# Reshaping a nanobody against a phage integrase

The target was the N-terminal region of a phage integrase from Pasteurellaceae.

Target sequence: MRDLVYSVSVLCKHNKDGSFGTAAERHKSLKSAMQAISDAGYGIRDVKQLKGKHIRFLVEKWKSDPNLSIGTIKNRMSHLRWLAERIGNPRIVERSNSSYAIKNRKYVDNIPIKLKTSLWSV

Starting nanobody, numbered sequentially: QVQLVESGGGLVQAGGSLRLSCAASGRSLFFFNMGWFRQAPGKEREIVGAIESLFGTTYYADSVRGRVTISRDYAQNTVYLQMNSLKPEDTAVYYCAAILVGQADNLTNQESYDYWGQGTQVTVSS

Structure prediction before any mutation:
């Protein structure tokens, strides 16, 4: 049975651009991203079904993780743009990381999560 | 998949305040849109308010607008309902509810929610 994680794995195996390490890192990050989309209940099974809302979900998930560096998020965004090109739908990802309000920080302090989560409350 | 437990209910005088908590376990609240509902004796369960996970957009029923606030604490994996200026008609069992963000539809409709807590009693005396 074909699922979203399988779909992205097939695509990554057929498109090994860059060094071995770069392709492996991209493959790992995209599998994890597709698993998160499935875990959120979106119900898509093929990477060609990805839309802007799935990308926005991933970005907000990563932004909410206090242990995830801004640099790692930007690297994952580059993997998503690579994927969007390969499925023929580059517009599902905004061209600029600033459209997602991804902050450019050098270091994330060990601030209690209660204080950080208050920044996400309405 | 996710278990929800409400707490913070009790007896309070009219005009008073209470903060209800909904502690989630099993899954991070980030994956869910959340709702608060209440049911008074002999009445149908009704929406109090809801919060959308990704952007924190909130809805509040007209009967409580201006008097309640929904907030979240991801470190505690808990959603809160702050209730102020309480009235005797706010007396009810209060429930929290959850639905996966990818399956969400109309967050004000109780049939949209898959996961429910057991409820906590709020009693407002005159």
């Amino acid at each position: 049975m074909r699922d979203l994680v399988y779909s992205v794995s097939v695509l990554c195996k057929h498109n090994k651009d860059g060094s071995f390490g770069t392709a492996a890192e991209r493959h790992k990050s995209l599998k994890s991203a597709m698993q998160a989309i499935s875990d959120a209940g979106y119900g898509i099974r093929d990477v060609k079904q990805l839309k802007g809302k799935h990308i926005r979900f991933l970005v907000e998930k990563w932004k909410s993780d206090p242990n995830l560096s801004i640099g790692t998020i930007k690297n994952r965004m580059s993997h998503l743009r690579w994927l969007a090109e390969r499925i023929g739908n580059p517009r599902i990802v905004e061209r600029s990381n600033s459209s997602y309000a991804i902050k450019n920080r050098k270091y994330v302090d060990n601030i209690p999560i209660k204080l950080k989560t208050s920044l996400w409350s309405v | 998949q996710v278990q929800l437990v409400e707490s913070g209910g009790g007896l309070v005088q009219a005009g008073g305040s209470l903060r209800l908590s909904c502690a989630a376990s099993g899954r991070s609240l980030f994956f869910f849109n959340m709702g608060w509902f209440r049911q008074a004796p002999g009445k149908e369960r009704e929406i109090v308010g809801a919060i959308e996970s990704l952007f924190g957009t909130t809805y509040y029923a007209d009967s409580v607008r201006g008097r309640v606030t929904i907030s979240r604490d991801y470190a505690q994996n808990t959603v809160y309902l702050q209730m102020n200026s309480l009235k005797p008609e706010d007396t009810a069992v209060y429930y929290c509810a959850a639905i996966l963000v990818g399956q969400a539809d109309n967050l004000t409709n109780q049939e949209s929610y898959d996961y429910w807590g057991q409820g906590t009693q709020v009693t407002v005396s005159s």

All structures and outcomes here were computed from models of the binding interface, not measured.

## The three binding loops

The first candidate was F31Y/F55Y. The nanobody's Phe31, in CDR1, lay against target Asp39, Ala40, Phe57 and Lys61, and its Phe55, in CDR2, against target Arg56 and Glu60. Predicted affinity went up, and this became the working design. Tyr31 kept the same neighbours, while Tyr55 met target Glu60 and Ile113. Tyrosine's hydroxyl may suit these partly polar surroundings, but neither swap could be credited alone.

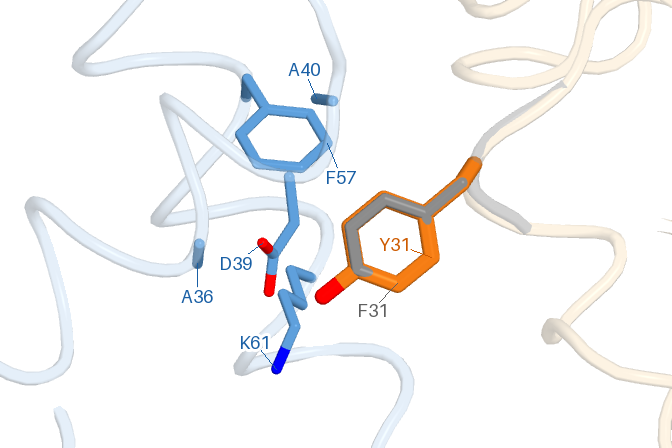
F31Y near target Ala40, Phe57 and Lys61 (blue), with the old side chain (gray) overlaid on the new one (orange) in the new pose. Here and below, any dashes link polar atoms that lie close in one sampled model; the discussion ignores those that don't recur across predictions.

Y55D/T57E made two CDR2 positions acidic: Tyr55, beside target Glu60 and Ile113, and Thr57, which grazed target Leu115 and Trp120. Set against the working design, the variant was predicted to bind more weakly. The nanobody shifted, Asp55 only brushed target Arg56, and Glu57 found no stable partner. Lost ring packing or added negative charge may have been responsible.

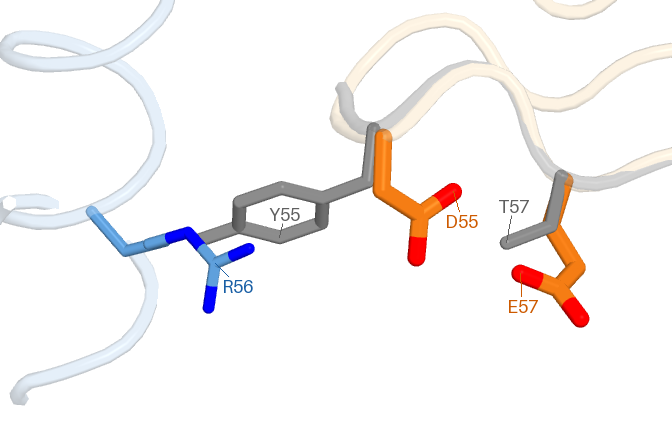
Y55D/T57E near target Arg56, with the old binder laid onto the new pose.

T108V replaced a CDR3 threonine that had no consistent contact. The modelled interface was likely about as good as before, and the swap was dropped. Val108 reached target Val122 and binder Thr57 met target Trp120, without evident benefit.

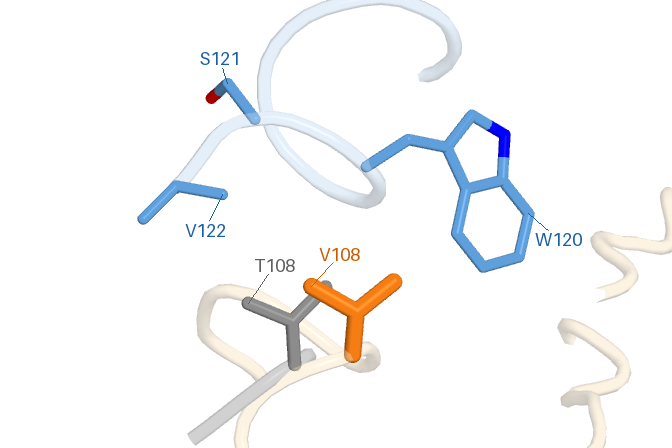
T108V beside target Trp120, Ser121 and Val122.

L54V shortened a CDR2 leucine resting on target Phe57 and Glu60. Predicted affinity rose, and the swap joined the working design. Val54 kept both partners, and both it and binder Tyr55 gained contact with target Arg56. The smaller side chain probably let the loop fit this helix more closely.

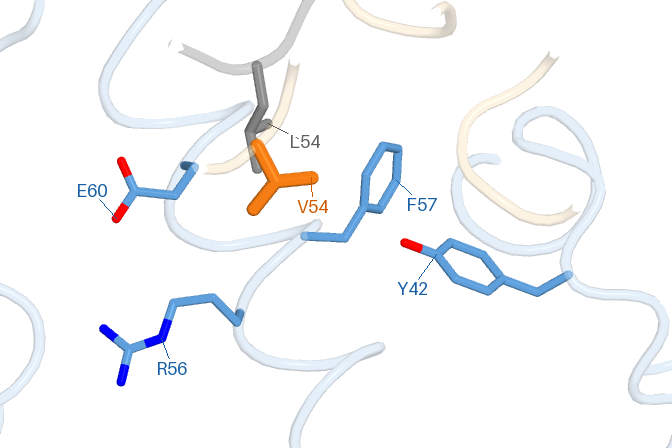
L54V beside target Arg56, Phe57 and Glu60.

Y31L/Y59V removed two rings: Tyr31, against target Asp39, Ala40, Phe57 and Lys61, and CDR2's Tyr59, against target Trp120. The variant was predicted to be a far weaker binder than the working design. It could not be placed reliably on the target, so the importance of either ring remained an inference.

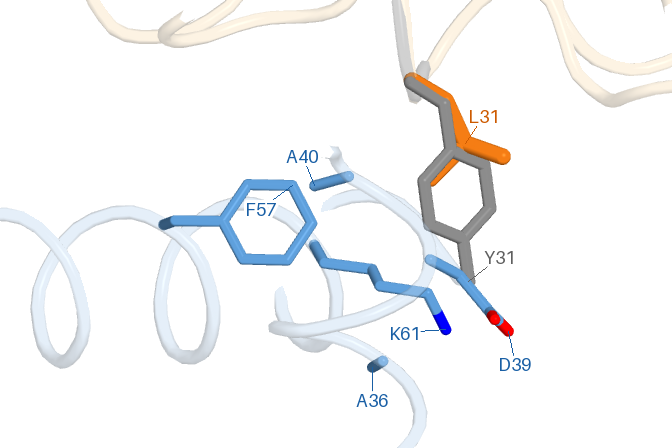
Y31L, laid onto the earlier design's pose, near target Ala40, Phe57 and Lys61.

## Around target Ala40 and Phe57

L100I/N106M altered CDR3, where Leu100 covered target Ala40 and Gly41, and Asn106 skimmed target Trp120 and Val122. The computed interface was likely worse than the working design's. In a shifted pose, Ile100 retained only Ala40 and Met106 had no lasting contact. Binder Gln103 and Leu107 also lost target Gly41 and Trp120, respectively. Isoleucine branches nearer the backbone than leucine, which may have disturbed the loop.

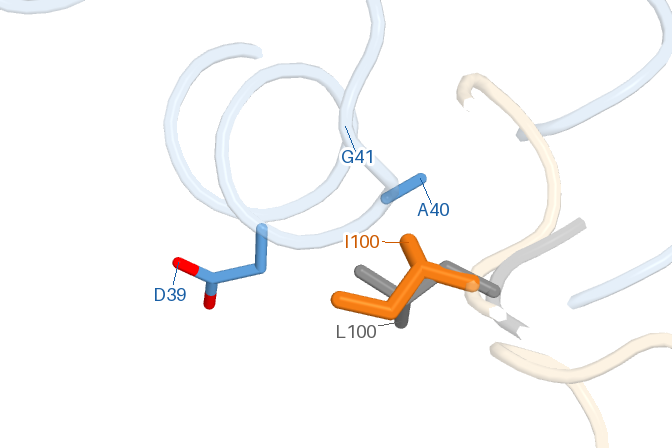
L100I beside target Asp39, Ala40 and Gly41.

L100V/L107I changed the leucine over target Ala40 and Gly41 and another CDR3 leucine on target Trp120. Predicted affinity went down. The nanobody moved, Val100 held only Ala40, and Ile107 came away from the target. Either position might have needed leucine's shape to reach its partners.

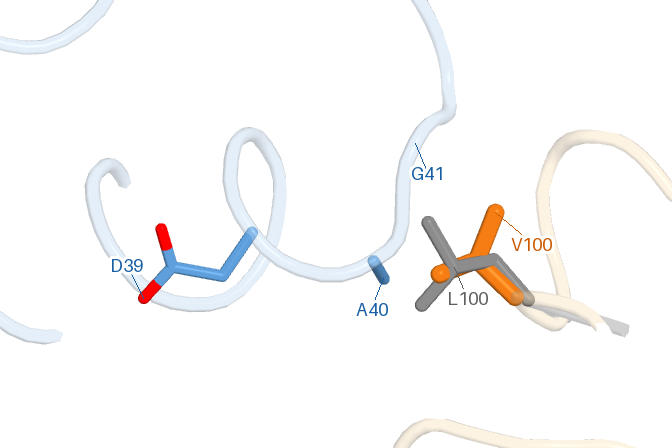
L100V beside target Asp39, Ala40 and Gly41.

Y31G/G56S removed the side chain lying against target Asp39, Ala40, Phe57 and Lys61, and replaced a CDR2 glycine that had no regular partner. Compared with the working design, the variant was expected to bind far more weakly. No trustworthy pose emerged. Both candidates lacking a ring at position 31 had fared badly, suggesting that it mattered, though each carried a second swap.

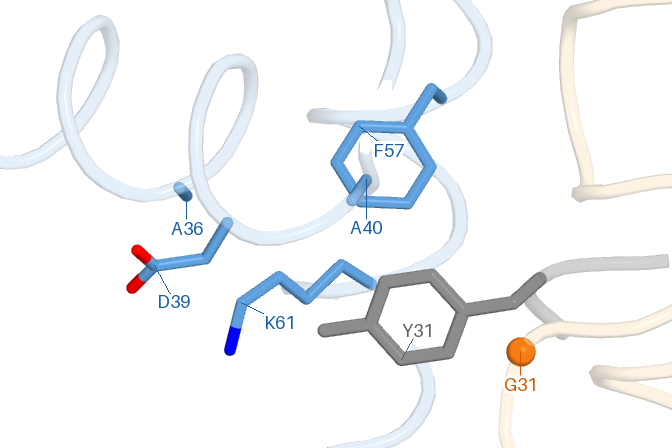
Y31G near target Ala40, Phe57 and Lys61.

V54W put a large ring where valine touched target Arg56, Phe57 and Glu60. The modelled interface was likely far worse. The pose changed, Trp54 only grazed target Tyr42, Arg56 and Glu60, and binder Tyr55 lost Arg56. With valine also preferred over leucine, this site appeared to have little room.

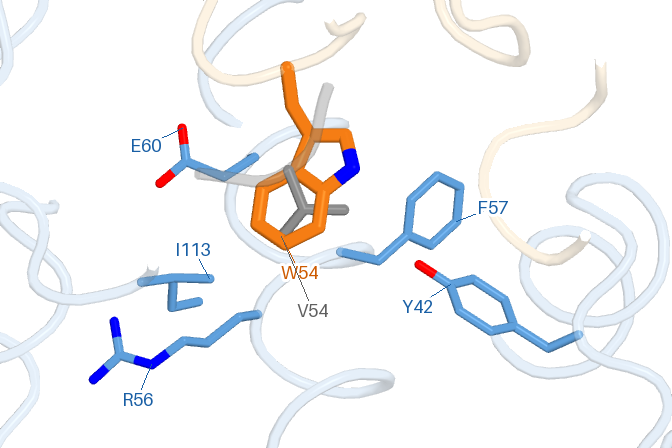
V54W among target Tyr42, Arg56, Phe57 and Glu60.

L100I/L107I preserved side-chain size at Leu100, on target Ala40 and Gly41, and Leu107, on target Trp120. Predicted affinity fell. The nanobody shifted, and although its Val101 picked up target Ala40, Ile100 lost Gly41 and Ile107 lost Trp120. Hydrophobic bulk alone seemed insufficient without a matching shape.

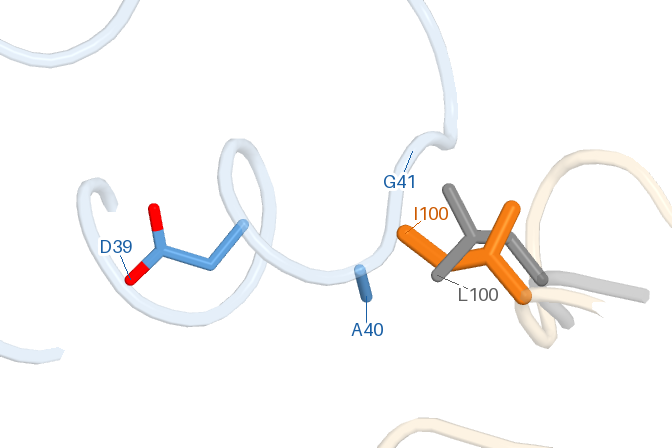
L100I near target Asp39, Ala40 and Gly41.

G102L added a side chain to the CDR3 glycine whose backbone hydrogen-bonded to that of target Ala40. Against the working design, the variant was predicted to be a much weaker binder. It gave no dependable pose to inspect. Such a close backbone approach probably relied on glycine's small size or flexibility.

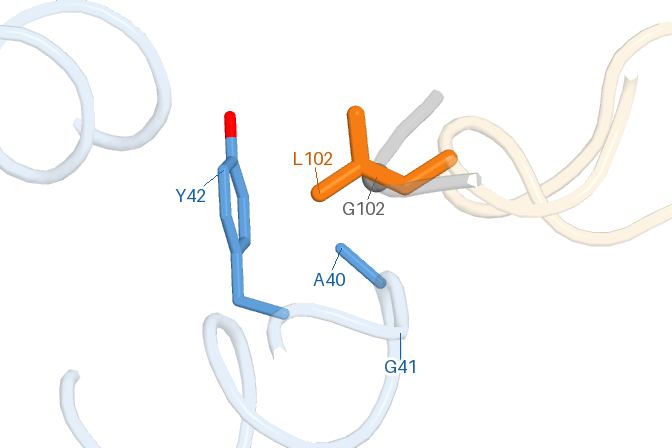
G102L near target Ala40, Gly41 and Tyr42.

G102R/N106L replaced the same glycine, bonded to target Ala40, and the asparagine brushing target Trp120 and Val122. Predicted affinity dropped sharply. In an altered pose, Arg102 lay against target Gly41 and Tyr42 and bonded to the Gly41 backbone, while Leu106 had no firm contact. Binder Val54 lost target Arg56, and binder Gln103 lost Gly41. The new contacts apparently could not replace the original backbone pairing.

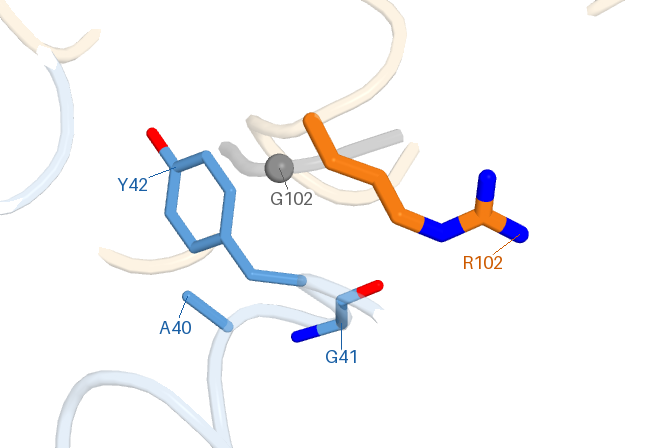
G102R beside target Ala40, Gly41 and Tyr42.

## Charged side chains and the target's C-terminal end

A104E/D105R changed two CDR3 residues that made no sustained contact. The computed interface was likely better, and both swaps entered the working design. Glu104 formed a salt bridge with target Lys53, Arg105 lightly touched target Leu119, and binder Gln103 left target Gly41. The charge pair was a plausible cause, though neither swap was tested alone.

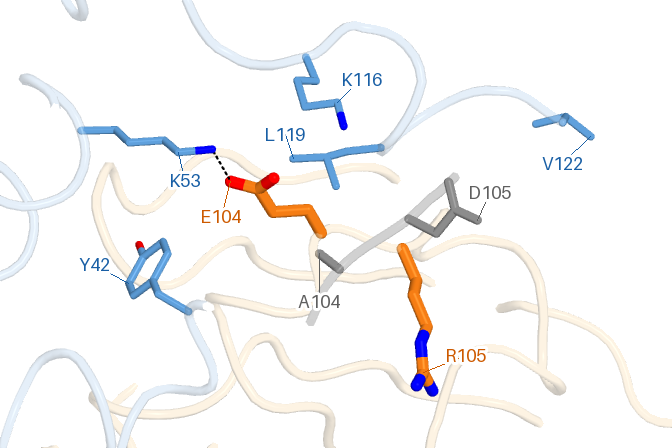
A104E/D105R near target Lys53, Lys116 and Leu119.

In Y55E/T108R, the outgoing Tyr55 by now rested on target Arg56, Pro112 and Leu115, while Thr108 touched target Trp120 and Val122 and bonded to the Ser121 backbone. The variant was predicted to bind about as well as the working design and was not kept. Glu55 made a salt bridge with Arg56, and binder Arg108 and Ile47 lay against Trp120. However, binder Glu52 and Leu107 lost Trp120, and binder Asn106 lost its bond to Ser121. Gains and losses may have cancelled.

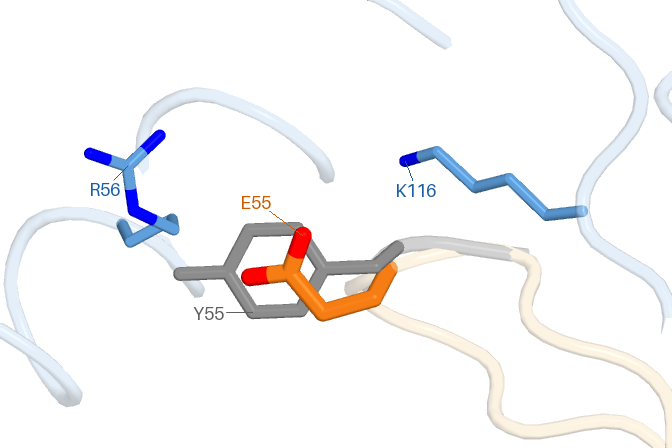
Y55E near target Arg56 and Lys116, with the old binder laid onto the new pose.

## CDR3 at target Ala40 and Gly41

L100P/G102S replaced both the leucine covering target Ala40 and Gly41 and the glycine bonded to Ala40. The modelled interface was likely much poorer. Ser102 bonded to the backbones of both residues and touched target Tyr42, but Pro100 scarcely reached Ala40. Binder Tyr31, Glu52 and Asn106 lost target Ala36, Trp120 and Ser121, respectively. Proline's rigidity, the loss of glycine, or both may have strained the loop.

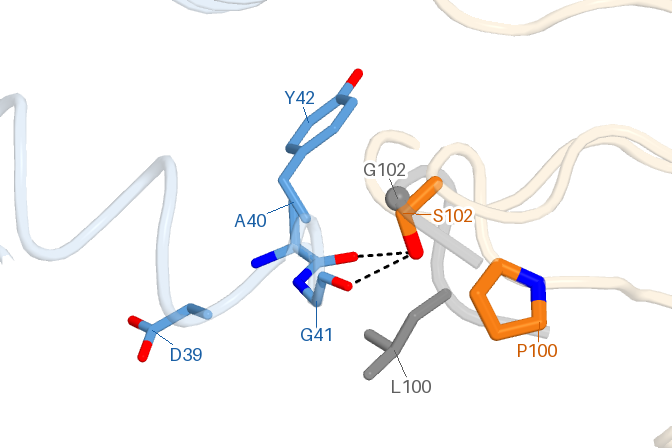
L100P/G102S beside target Ala40, Gly41 and Tyr42.

## Along target Pro112 to Trp120

Y55H put a smaller ring where tyrosine met target Arg56, Pro112 and Leu115. Predicted affinity stayed about level, so tyrosine remained. His55 leaned on target Ile113 instead, suggesting that this position allowed several arrangements.

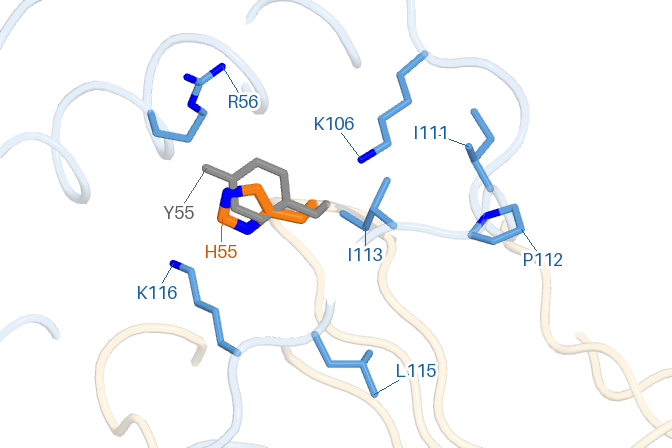
Y55H near target Arg56, Pro112, Ile113 and Leu115.

L107I changed only the leucine that touched target Trp120 and shared a backbone hydrogen bond with target Leu119. Set against the working design, the variant was predicted to be a roughly equivalent binder and was not adopted. Yet the pose moved, Ile107 disengaged, binder Glu52 and Tyr59 lost Trp120, and binder Asn106 lost its bond to target Ser121. The contacts did not explain this tolerance. It hinted that position 100 had caused the earlier paired losses, although the working design had since changed.

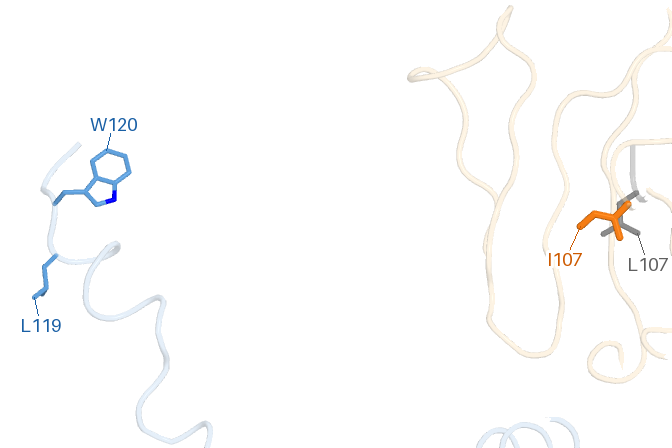
L107I beside target Leu119 and Trp120.

## The interface as a whole

The best design carried F31Y/L54V/F55Y/A104E/D105R. It was predicted to bind far better than the starting nanobody, with a confidently modelled interface.

Final sequence: QVQLVESGGGLVQAGGSLRLSCAASGRSLFYFNMGWFRQAPGKEREIVGAIESVYGTTYYADSVRGRVTISRDYAQNTVYLQMNSLKPEDTAVYYCAAILVGQERNLTNQESYDYWGQGTQVTVSS

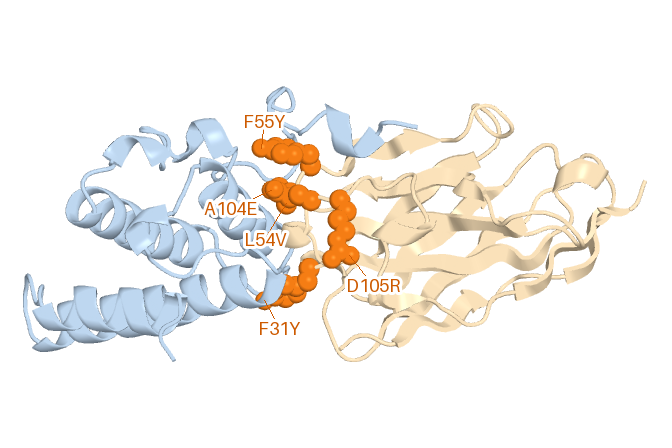
The final complex, with the target pale blue, the nanobody pale orange and the changed side chains as orange spheres.

Against the target's helical surface around Ala40 and Phe57, the predictions favored an aromatic ring at binder position 31, alongside the unvaried Phe30, and a compact valine at 54. In CDR3 they favored leucine at 100, glycine at 102 for backbone pairing, and Glu104 facing target Lys53, introduced together with Arg105. Binder positions 55, 107 and 108 contacted the target's C-terminal stretch but tolerated some change. The predictions argued against bulk at 54, any tested replacement of Gly102, and paired swaps that removed the ring at 31, replaced Leu100, or made both 55 and 57 acidic.